The starting design is a nanobody directed at the RCC1 and BTB domain-containing protein 1-like of Cloeon dipterum, possibly a single domain of it.

Target sequence: MRCAVFRAMFLGNWKESNESEQIIEHHSYDAFFAFLKYFYTNEVDLQSDLALELFALAHFYQMTDLQKECLKIIKRGVTVENAASIYDKAVLLAAEELKELVLKFCMEHLAGIVNSDGFKLWNGDVAKDFVLHAAQQGAFKK

Starting nanobody: DVQLVESGGGLVQPGGSLRLSCAASESTFSIYIVAWYRQGPGEQRELVAVIDSGGNPAYADSVKGRFTISRDNAKNMVYLLMSNLRPEDTAVYYCNRLLREPWGQGTQVTVSS

The two are predicted to dock like this:
Amino acid sequence: MRCAVFRAMFLGNWKESNESEQIIEHHSYDAFFAFLKYFYTNEVDLQSDLALELFALAHFYQMTDLQKECLKIIKRGVTVENAASIYDKAVLLAAEELKELVLKFCMEHLAGIVNSDGFKLWNGDVAKDFVLHAAQQGAFKK
Amino acid sequence: DVQLVESGGGLVQPGGSLRLSCAASESTFSIYIVAWYRQGPGEQRELVAVIDSGGNPAYADSVKGRFTISRDNAKNMVYLLMSNLRPEDTAVYYCNRLLREPWGQGTQVTVSS
């Protein structure tokens, strides 16, 4: 069942794209190809932004096994430079497991996070969400 | 690279229906995974519906069964049919490629009695 949904979502595009390779959506194609490469080679060279895009698809289409694989890759790829951007995307996706993972990293590296480009792009709603959840995790204990 | 423009918002009563439109300016529209997002007053922007290039939809739990996303690749259009609208559906609605920026102007949907 999950394979059938994955096949319809990605390989349906592939069948139509044989008439034009430029019909394949770059996002879906890159994410699909990177997942296949990881699955067959067992290499961990999937970039964090590609893993995040594939995670978003897996999350929304309820592909639990794929979600877990993407989370492993995202966790390994979290850096001070990208954590704030990943948090913003986790809020956008309402992906609580991803949000908790990144929140912990942000709390451990807060000085670097506040100086990152991704943090500078947060709107007030994302910043408020971060502070509230950090407080729930005990970040501001008295 | 691809610009998507939202339209079709308005004022509607609870229980009502509204159809939003997402128009693409580029001929390669048919290959995109398109998503509808919304941001209510004082809330975070959230993803509510997705449709892939083959027309397969998926929905957030909050709108499942009430919203229908569809596409017409010949017209480079994606639609969001919103039914049984509730006050909590009040938001600015955006369409975009999945997880892509920048955001358009959005289209305001207001559900009030």

All structures here are computed, and every effect on binding is judged from those models rather than measured. Residues are numbered sequentially along each chain, not by an antibody scheme.

The nanobody lies against a largely helical surface, using its framework as well as its loops. Framework residues Tyr37, Arg45 and Trp103 gather around target Leu92, whose backbone hydrogen-bonds to that of binder Leu47. CDR2 covers target Phe60 and Tyr61, and CDR1 reaches target Ile24, Glu25 and Ser28. In CDR3, Leu98 and Leu99 make nonpolar contacts, while Arg100 forms a salt bridge with target Glu53. Each mutant is built on and compared with the reference, the best design so far.

## Mutant 1: Ile51Phe

Binder Ile51, in CDR2, has no consistent contact with the target. Replacing it with phenylalanine is computed to be unfavorable, and the starting design remains the reference. The mutant has no reliable pose. This position usually faces into the nanobody fold, so a ring may disturb the loop's support.

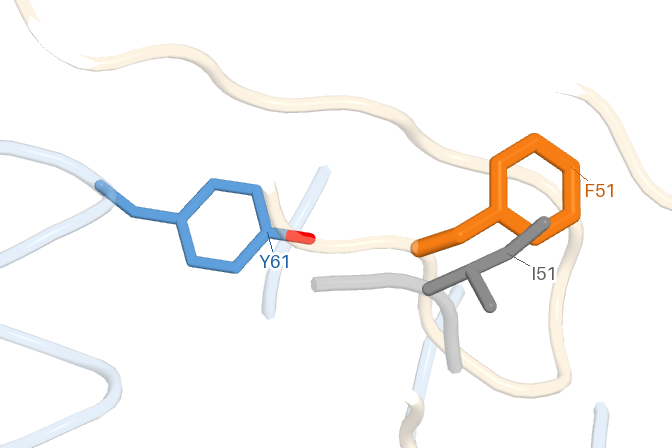
Ile51Phe near target Tyr61, with the old side chain gray, the new one orange and target residues blue. Only one of the repeated predictions is pictured each time, with dashes for its possible hydrogen bonds; only those that persist from model to model count as bonds in the text.

## Mutant 2: Asp52Val and Gly54Val

Both mutations are in CDR2, where Asp52 rests against target Met9 and Gly54 grazes target Asn13. Predicted affinity is higher, and the pair becomes the reference.

The nanobody shifts on the target. Val54 packs against target Phe10, Val52 lightly touches target Leu57 and Tyr61, and binder Ile31 leaves target Glu25. Nonpolar side chains probably suit this greasy patch better than a carboxylate and a bare backbone, although neither valine can be credited separately.

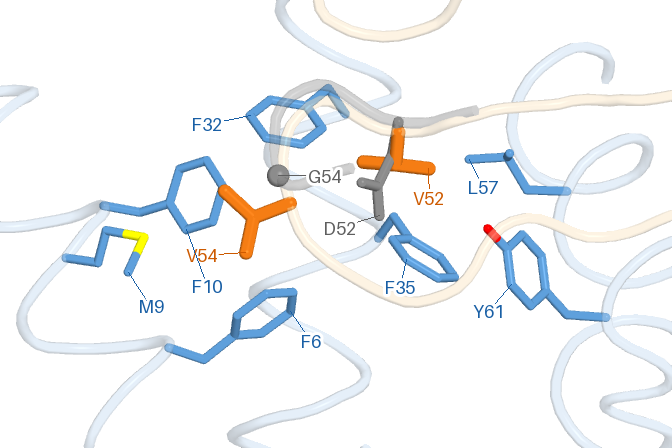
Asp52Val and Gly54Val among target Met9, Phe10, Phe32, Leu57 and Tyr61.

## Mutant 3: Ile31Arg

Ile31 of CDR1, which now lacks a steady partner, becomes arginine. The predicted effect is neutral, and the mutation is not kept. Arg31 lies against target His26 and His27 but makes no salt bridge, which may be why the added contact brings no gain.

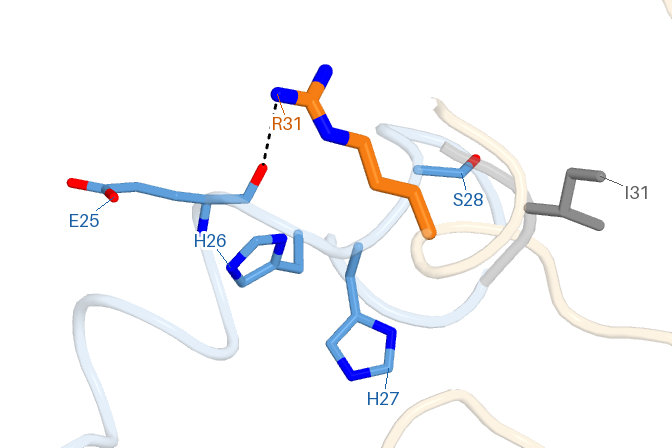
Ile31Arg beside target Glu25, His26, His27 and Ser28.

## Mutant 4: Arg100Tyr

Tyrosine replaces the CDR3 arginine that pairs with target Glu53. This mutant underperforms badly in silico and is dropped. It cannot be placed on the target with confidence. Tyrosine can donate a hydrogen bond but has no positive charge, so losing the salt bridge is the likely cause.

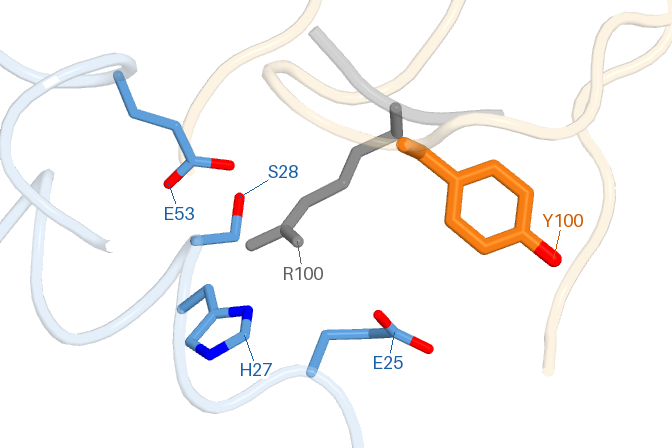
Arg100Tyr with target Glu53, Glu25, His27 and Ser28.

## Mutant 5: Asn56Val

Asn56 in CDR2 hydrogen-bonds to target Tyr61 through its backbone. The change to valine is computed to be favorable and is carried forward.

The hydrogen bond survives, since it does not need the side chain, and Val56 now also packs against Tyr61. Binder Val50 gains contact with the same ring. Trading an amide for a small hydrocarbon seems to close the loop more snugly around this tyrosine.

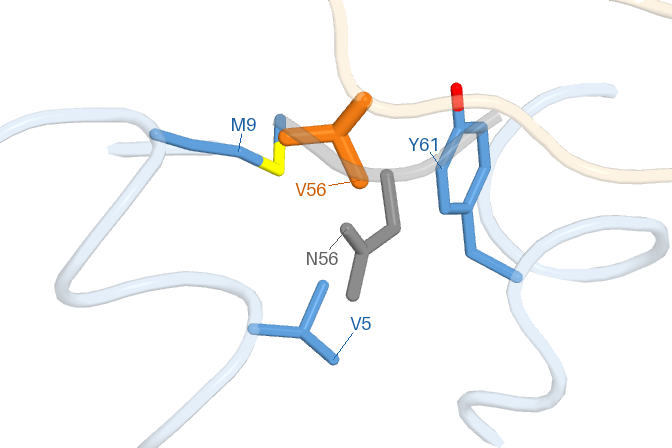
Asn56Val next to target Val5, Met9 and Tyr61.

## Mutant 6: Ile31Thr and Arg100Lys

In the current reference, Ile31 leans on target His26 and Arg100 keeps its bridge to target Glu53. With threonine and lysine in their places, predicted affinity is much lower, and both are discarded.

No dependable pose emerges. Lysine keeps the charge but lacks arginine's reach and its flat, multiply hydrogen-bonding head. That could matter, but the threonine may also contribute.

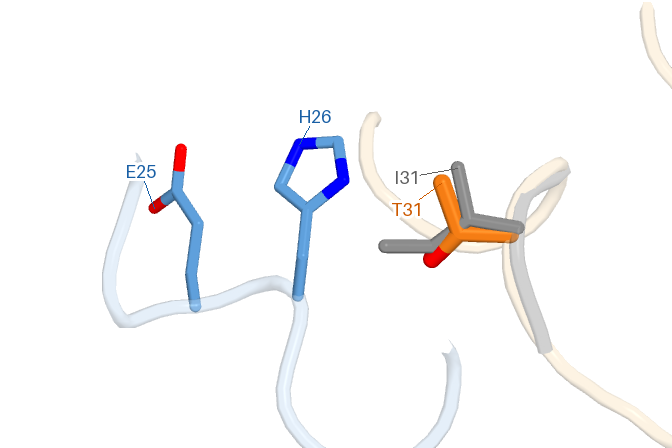
Ile31Thr near target Glu25 and His26.

## Mutant 7: Val50Leu

Val50, at the start of CDR2, sits against target Phe60 and Tyr61. The leucine mutant outperforms the reference in silico and replaces it. Leu50 keeps both aromatic contacts and extends to target Leu57, so the extra carbon probably fills hydrophobic space that valine leaves open.

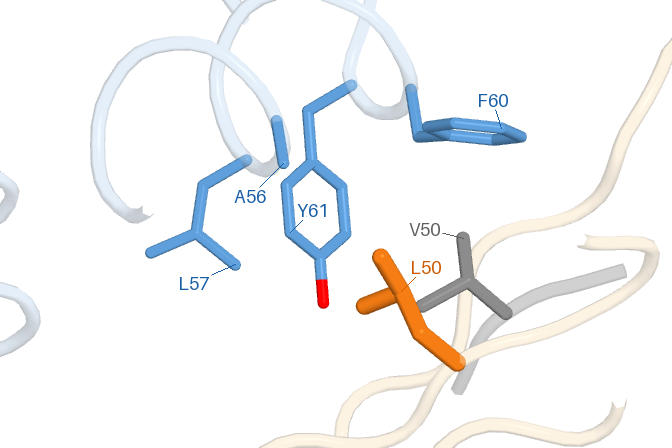
Val50Leu facing target Ala56, Leu57, Phe60 and Tyr61.

## Mutant 8: Pro57Tyr

Pro57 of CDR2 only brushes target Tyr61. Putting tyrosine here has a strongly negative predicted effect, so proline stays. The model finds no convincing complex. So light a contact does not explain this, but proline may hold the backbone in shape between binder Val56 and Ala58, or the ring may simply be too large.

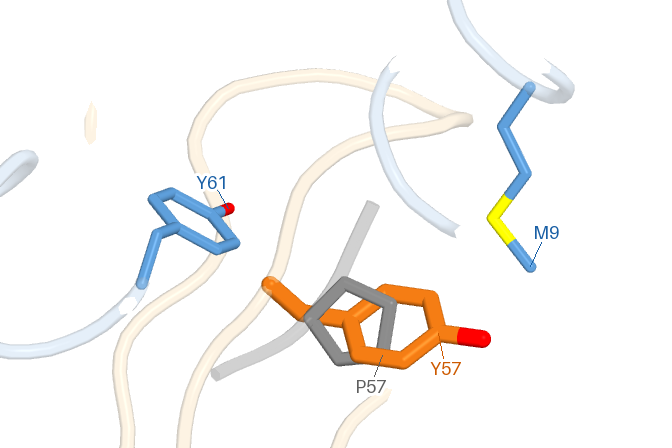
Pro57Tyr near target Met9 and Tyr61.

## Mutant 9: Tyr32Ile

Tyr32 in CDR1, now in glancing contact with target His27, becomes isoleucine. Predicted affinity is essentially unchanged, and the reference stands.

Ile32 just reaches target Ser28. Elsewhere, binder Arg100 gains contact with target His27, and binder Glu101 is no longer close to the like-charged target Asp88. These adjustments bring no net benefit, and the ring at position 32 appears dispensable.

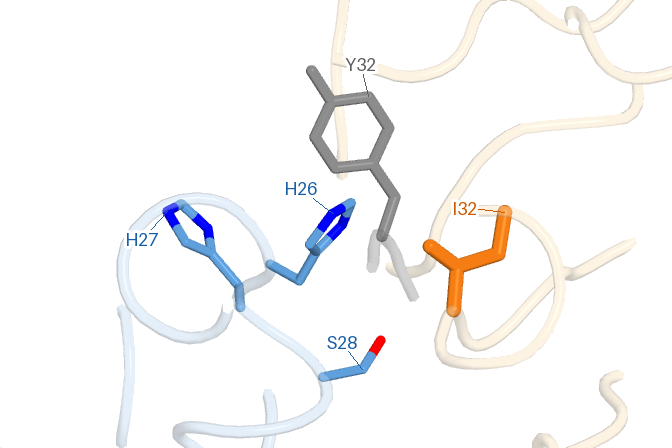
Tyr32Ile beside target His26, His27 and Ser28.

## Mutant 10: Leu50Ala

Leu50, which spans target Leu57, Phe60 and Tyr61, is cut back to alanine. This is computed to be highly unfavorable, and leucine is retained. The pose becomes uncertain, plausibly because a methyl group leaves a cavity. At this position the predictions follow size, with leucine ahead of valine and alanine inadequate.

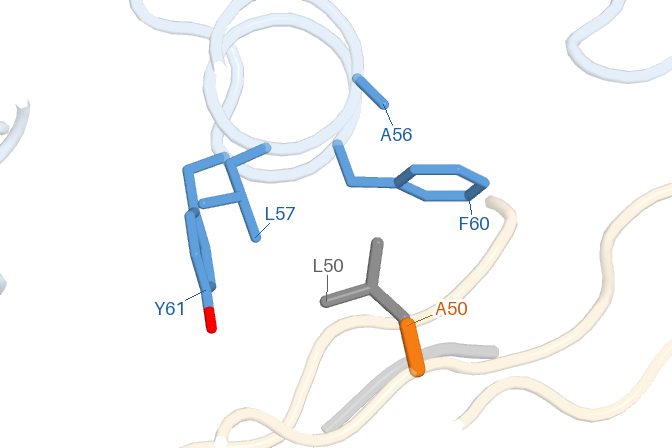
Leu50Ala opposite target Ala56, Leu57, Phe60 and Tyr61.

## Mutant 11: Ser30Gly and Tyr59Trp

Ser30 in CDR1 has no stable target contact, and Tyr59 in CDR2 skims target Phe60. The double mutant performs on a par with the reference in silico and is set aside. Gly30 likewise makes no lasting contact, and Trp59 only skims Phe60, suggesting that both positions are peripheral.

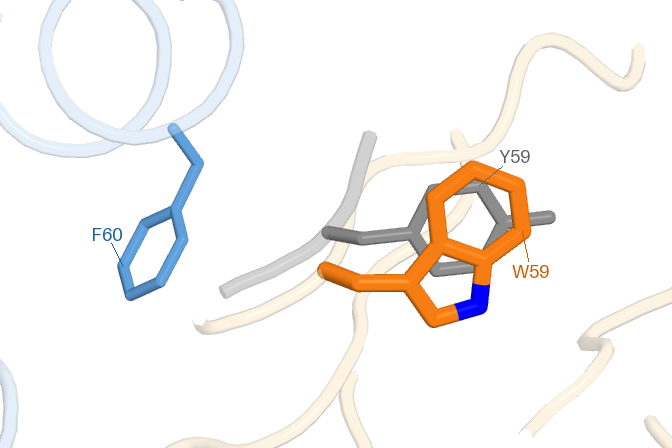
Tyr59Trp near target Phe60.

## Mutant 12: Val52Ile

In the present reference, Val52 of CDR2 packs against target Phe32. Lengthening it to isoleucine makes no appreciable predicted difference, so valine stays. Ile52 keeps Phe32 and adds target Tyr61. The site seems to accept either branched hydrocarbon without rewarding the larger one.

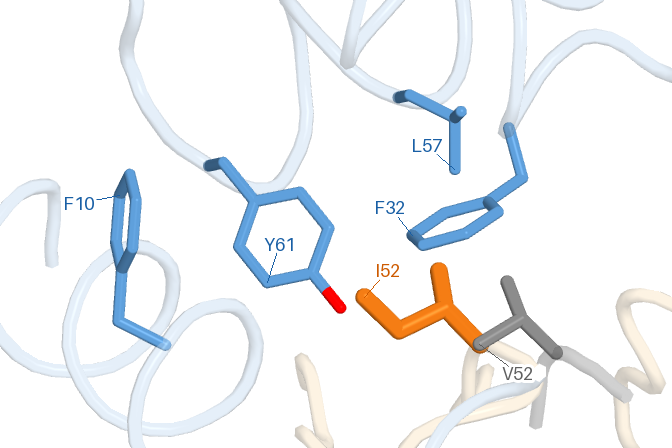
Val52Ile among target Phe10, Phe32, Leu57 and Tyr61.

## Mutant 13: Arg100Leu

Arg100, the partner of target Glu53, is changed to leucine. Predicted affinity falls sharply, and the mutation is rejected. No trustworthy pose remains. As with tyrosine, the glutamate would lose its counter-charge, and nonpolar bulk apparently cannot compensate.

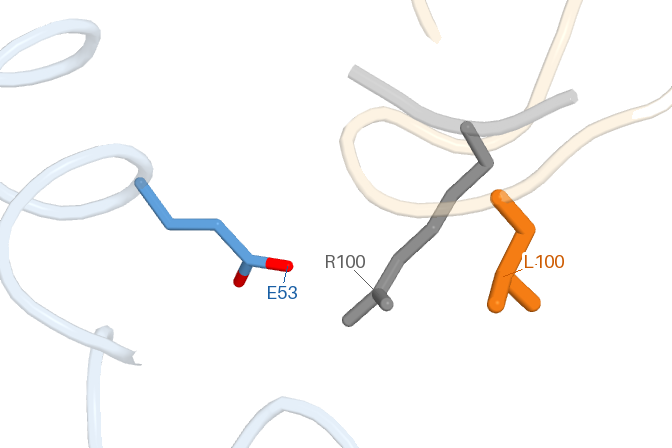
Arg100Leu opposite target Glu53.

## Mutant 14: Leu50Val and Arg100His

Leu50, on target Leu57, Phe60 and Tyr61, reverts to valine, and histidine replaces Arg100 opposite target Glu53. The predicted effect is strongly negative, and neither mutation is kept.

The complex is not modelled with confidence. Valine presumably gives back the gain from leucine, but mutant 5 holds its pose with Val50 and differs from this one only at position 100. That points to histidine, which is short and mostly uncharged at neutral pH.

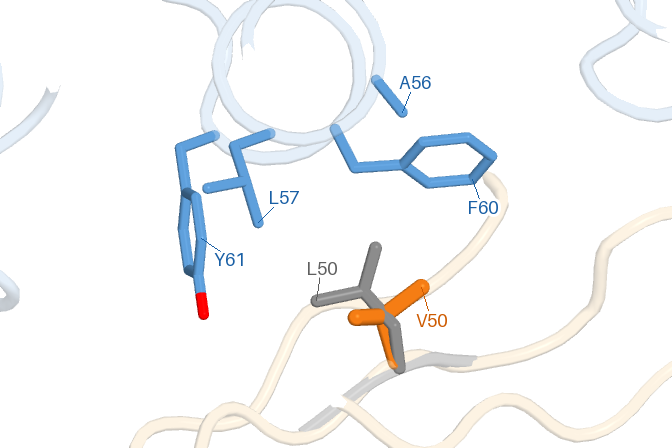
Leu50Val facing target Ala56, Leu57, Phe60 and Tyr61.

## Mutant 15: Ile31Gln and Pro57Trp

Ile31 now nestles against target Ile23, His26 and His27, while Pro57 remains at the edge of target Tyr61. With glutamine and tryptophan installed, the design underperforms by a wide margin in silico and is dropped.

Its position on the target is unresolved. The result with Pro57Tyr makes tryptophan the likelier cause, though the two mutations are not separated here.

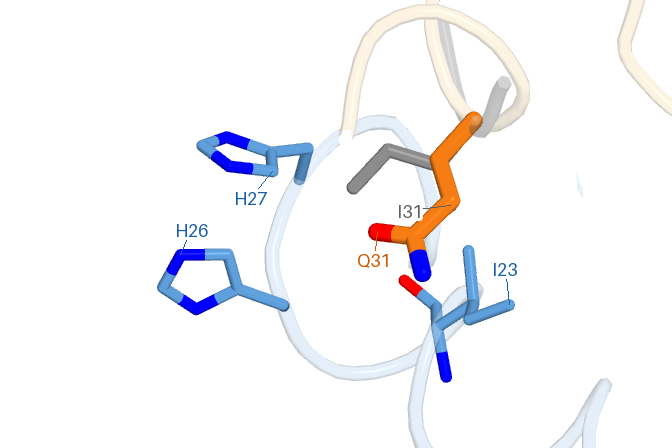
Ile31Gln beside target Ile23, His26 and His27.

## Mutant 16: Val52Asn

Asparagine replaces Val52, which lies against target Phe32. The mutation is computed to be very unfavorable, and the reference is unchanged.

Asn52 hydrogen-bonds to the backbone of target Met9, but the nanobody shifts and binder Val54 loses its own contact with Phe32. The new bond seems a poor exchange for nonpolar packing. Both polar residues seen at position 52, aspartate and asparagine, turn toward Met9 and belong to designs with lower predicted affinity.

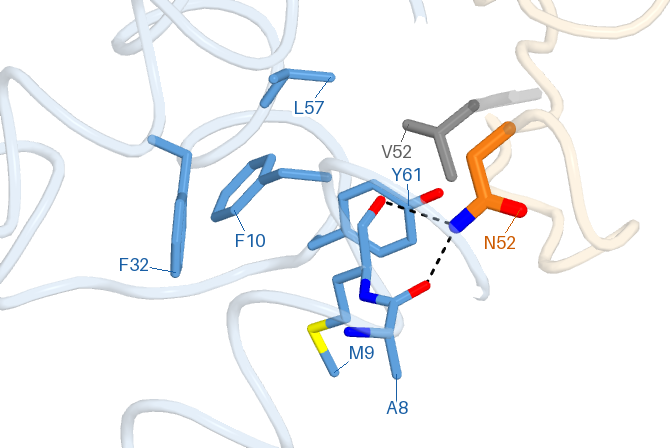
Val52Asn among target Met9, Phe10, Phe32, Leu57 and Tyr61.

## Mutant 17: Val56Ile

Val56 packs against target Tyr61 and hydrogen-bonds to it through the backbone. With isoleucine, predicted affinity is about the same, and valine is kept. Ile56 preserves both interactions and also reaches target Met9, suggesting that valine already supplies the packing that matters.

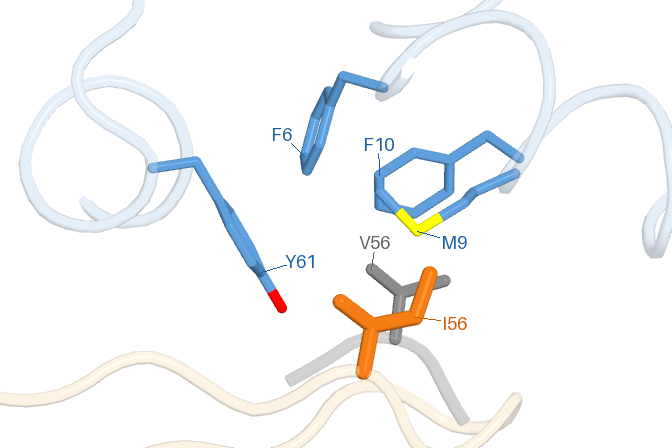
Val56Ile near target Phe6, Met9, Phe10 and Tyr61.

## The final design and what the target favors

The best design is mutant 7, carrying Val50Leu, Asp52Val, Gly54Val and Asn56Val, all in CDR2. It far outperforms the start in silico, though its predicted interface is only moderately confident.

Final nanobody: DVQLVESGGGLVQPGGSLRLSCAASESTFSIYIVAWYRQGPGEQRELVALIVSVGVPAYADSVKGRFTISRDNAKNMVYLLMSNLRPEDTAVYYCNRLLREPWGQGTQVTVSS

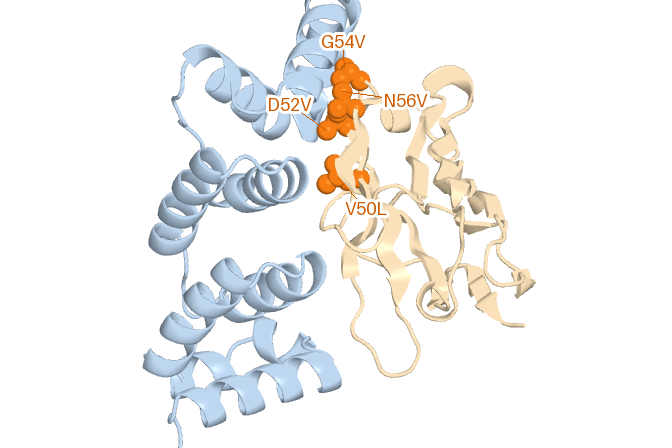
The whole final complex, with the target pale blue, the binder pale orange and the mutated side chains as orange spheres.

The predictions favor an aliphatic CDR2 over the target's Phe32, Leu57, Phe60 and Tyr61. That means leucine at binder position 50 and valine or isoleucine at 52 and 56. Val54 also meets Phe32, though it is never tested alone. In CDR3 they favor arginine at 100, paired with target Glu53, since every design lacking it fares far worse.

The framework contacts around target Leu92 and the packing of binder Leu98 and Leu99 are present at both start and finish, but their importance is untested. Binder positions 30, 31, 32 and 59 accept some substitutions without predicted gain. The models argue against a small residue at 50, a polar one at 52, and aromatic rings in place of Ile51 or Pro57.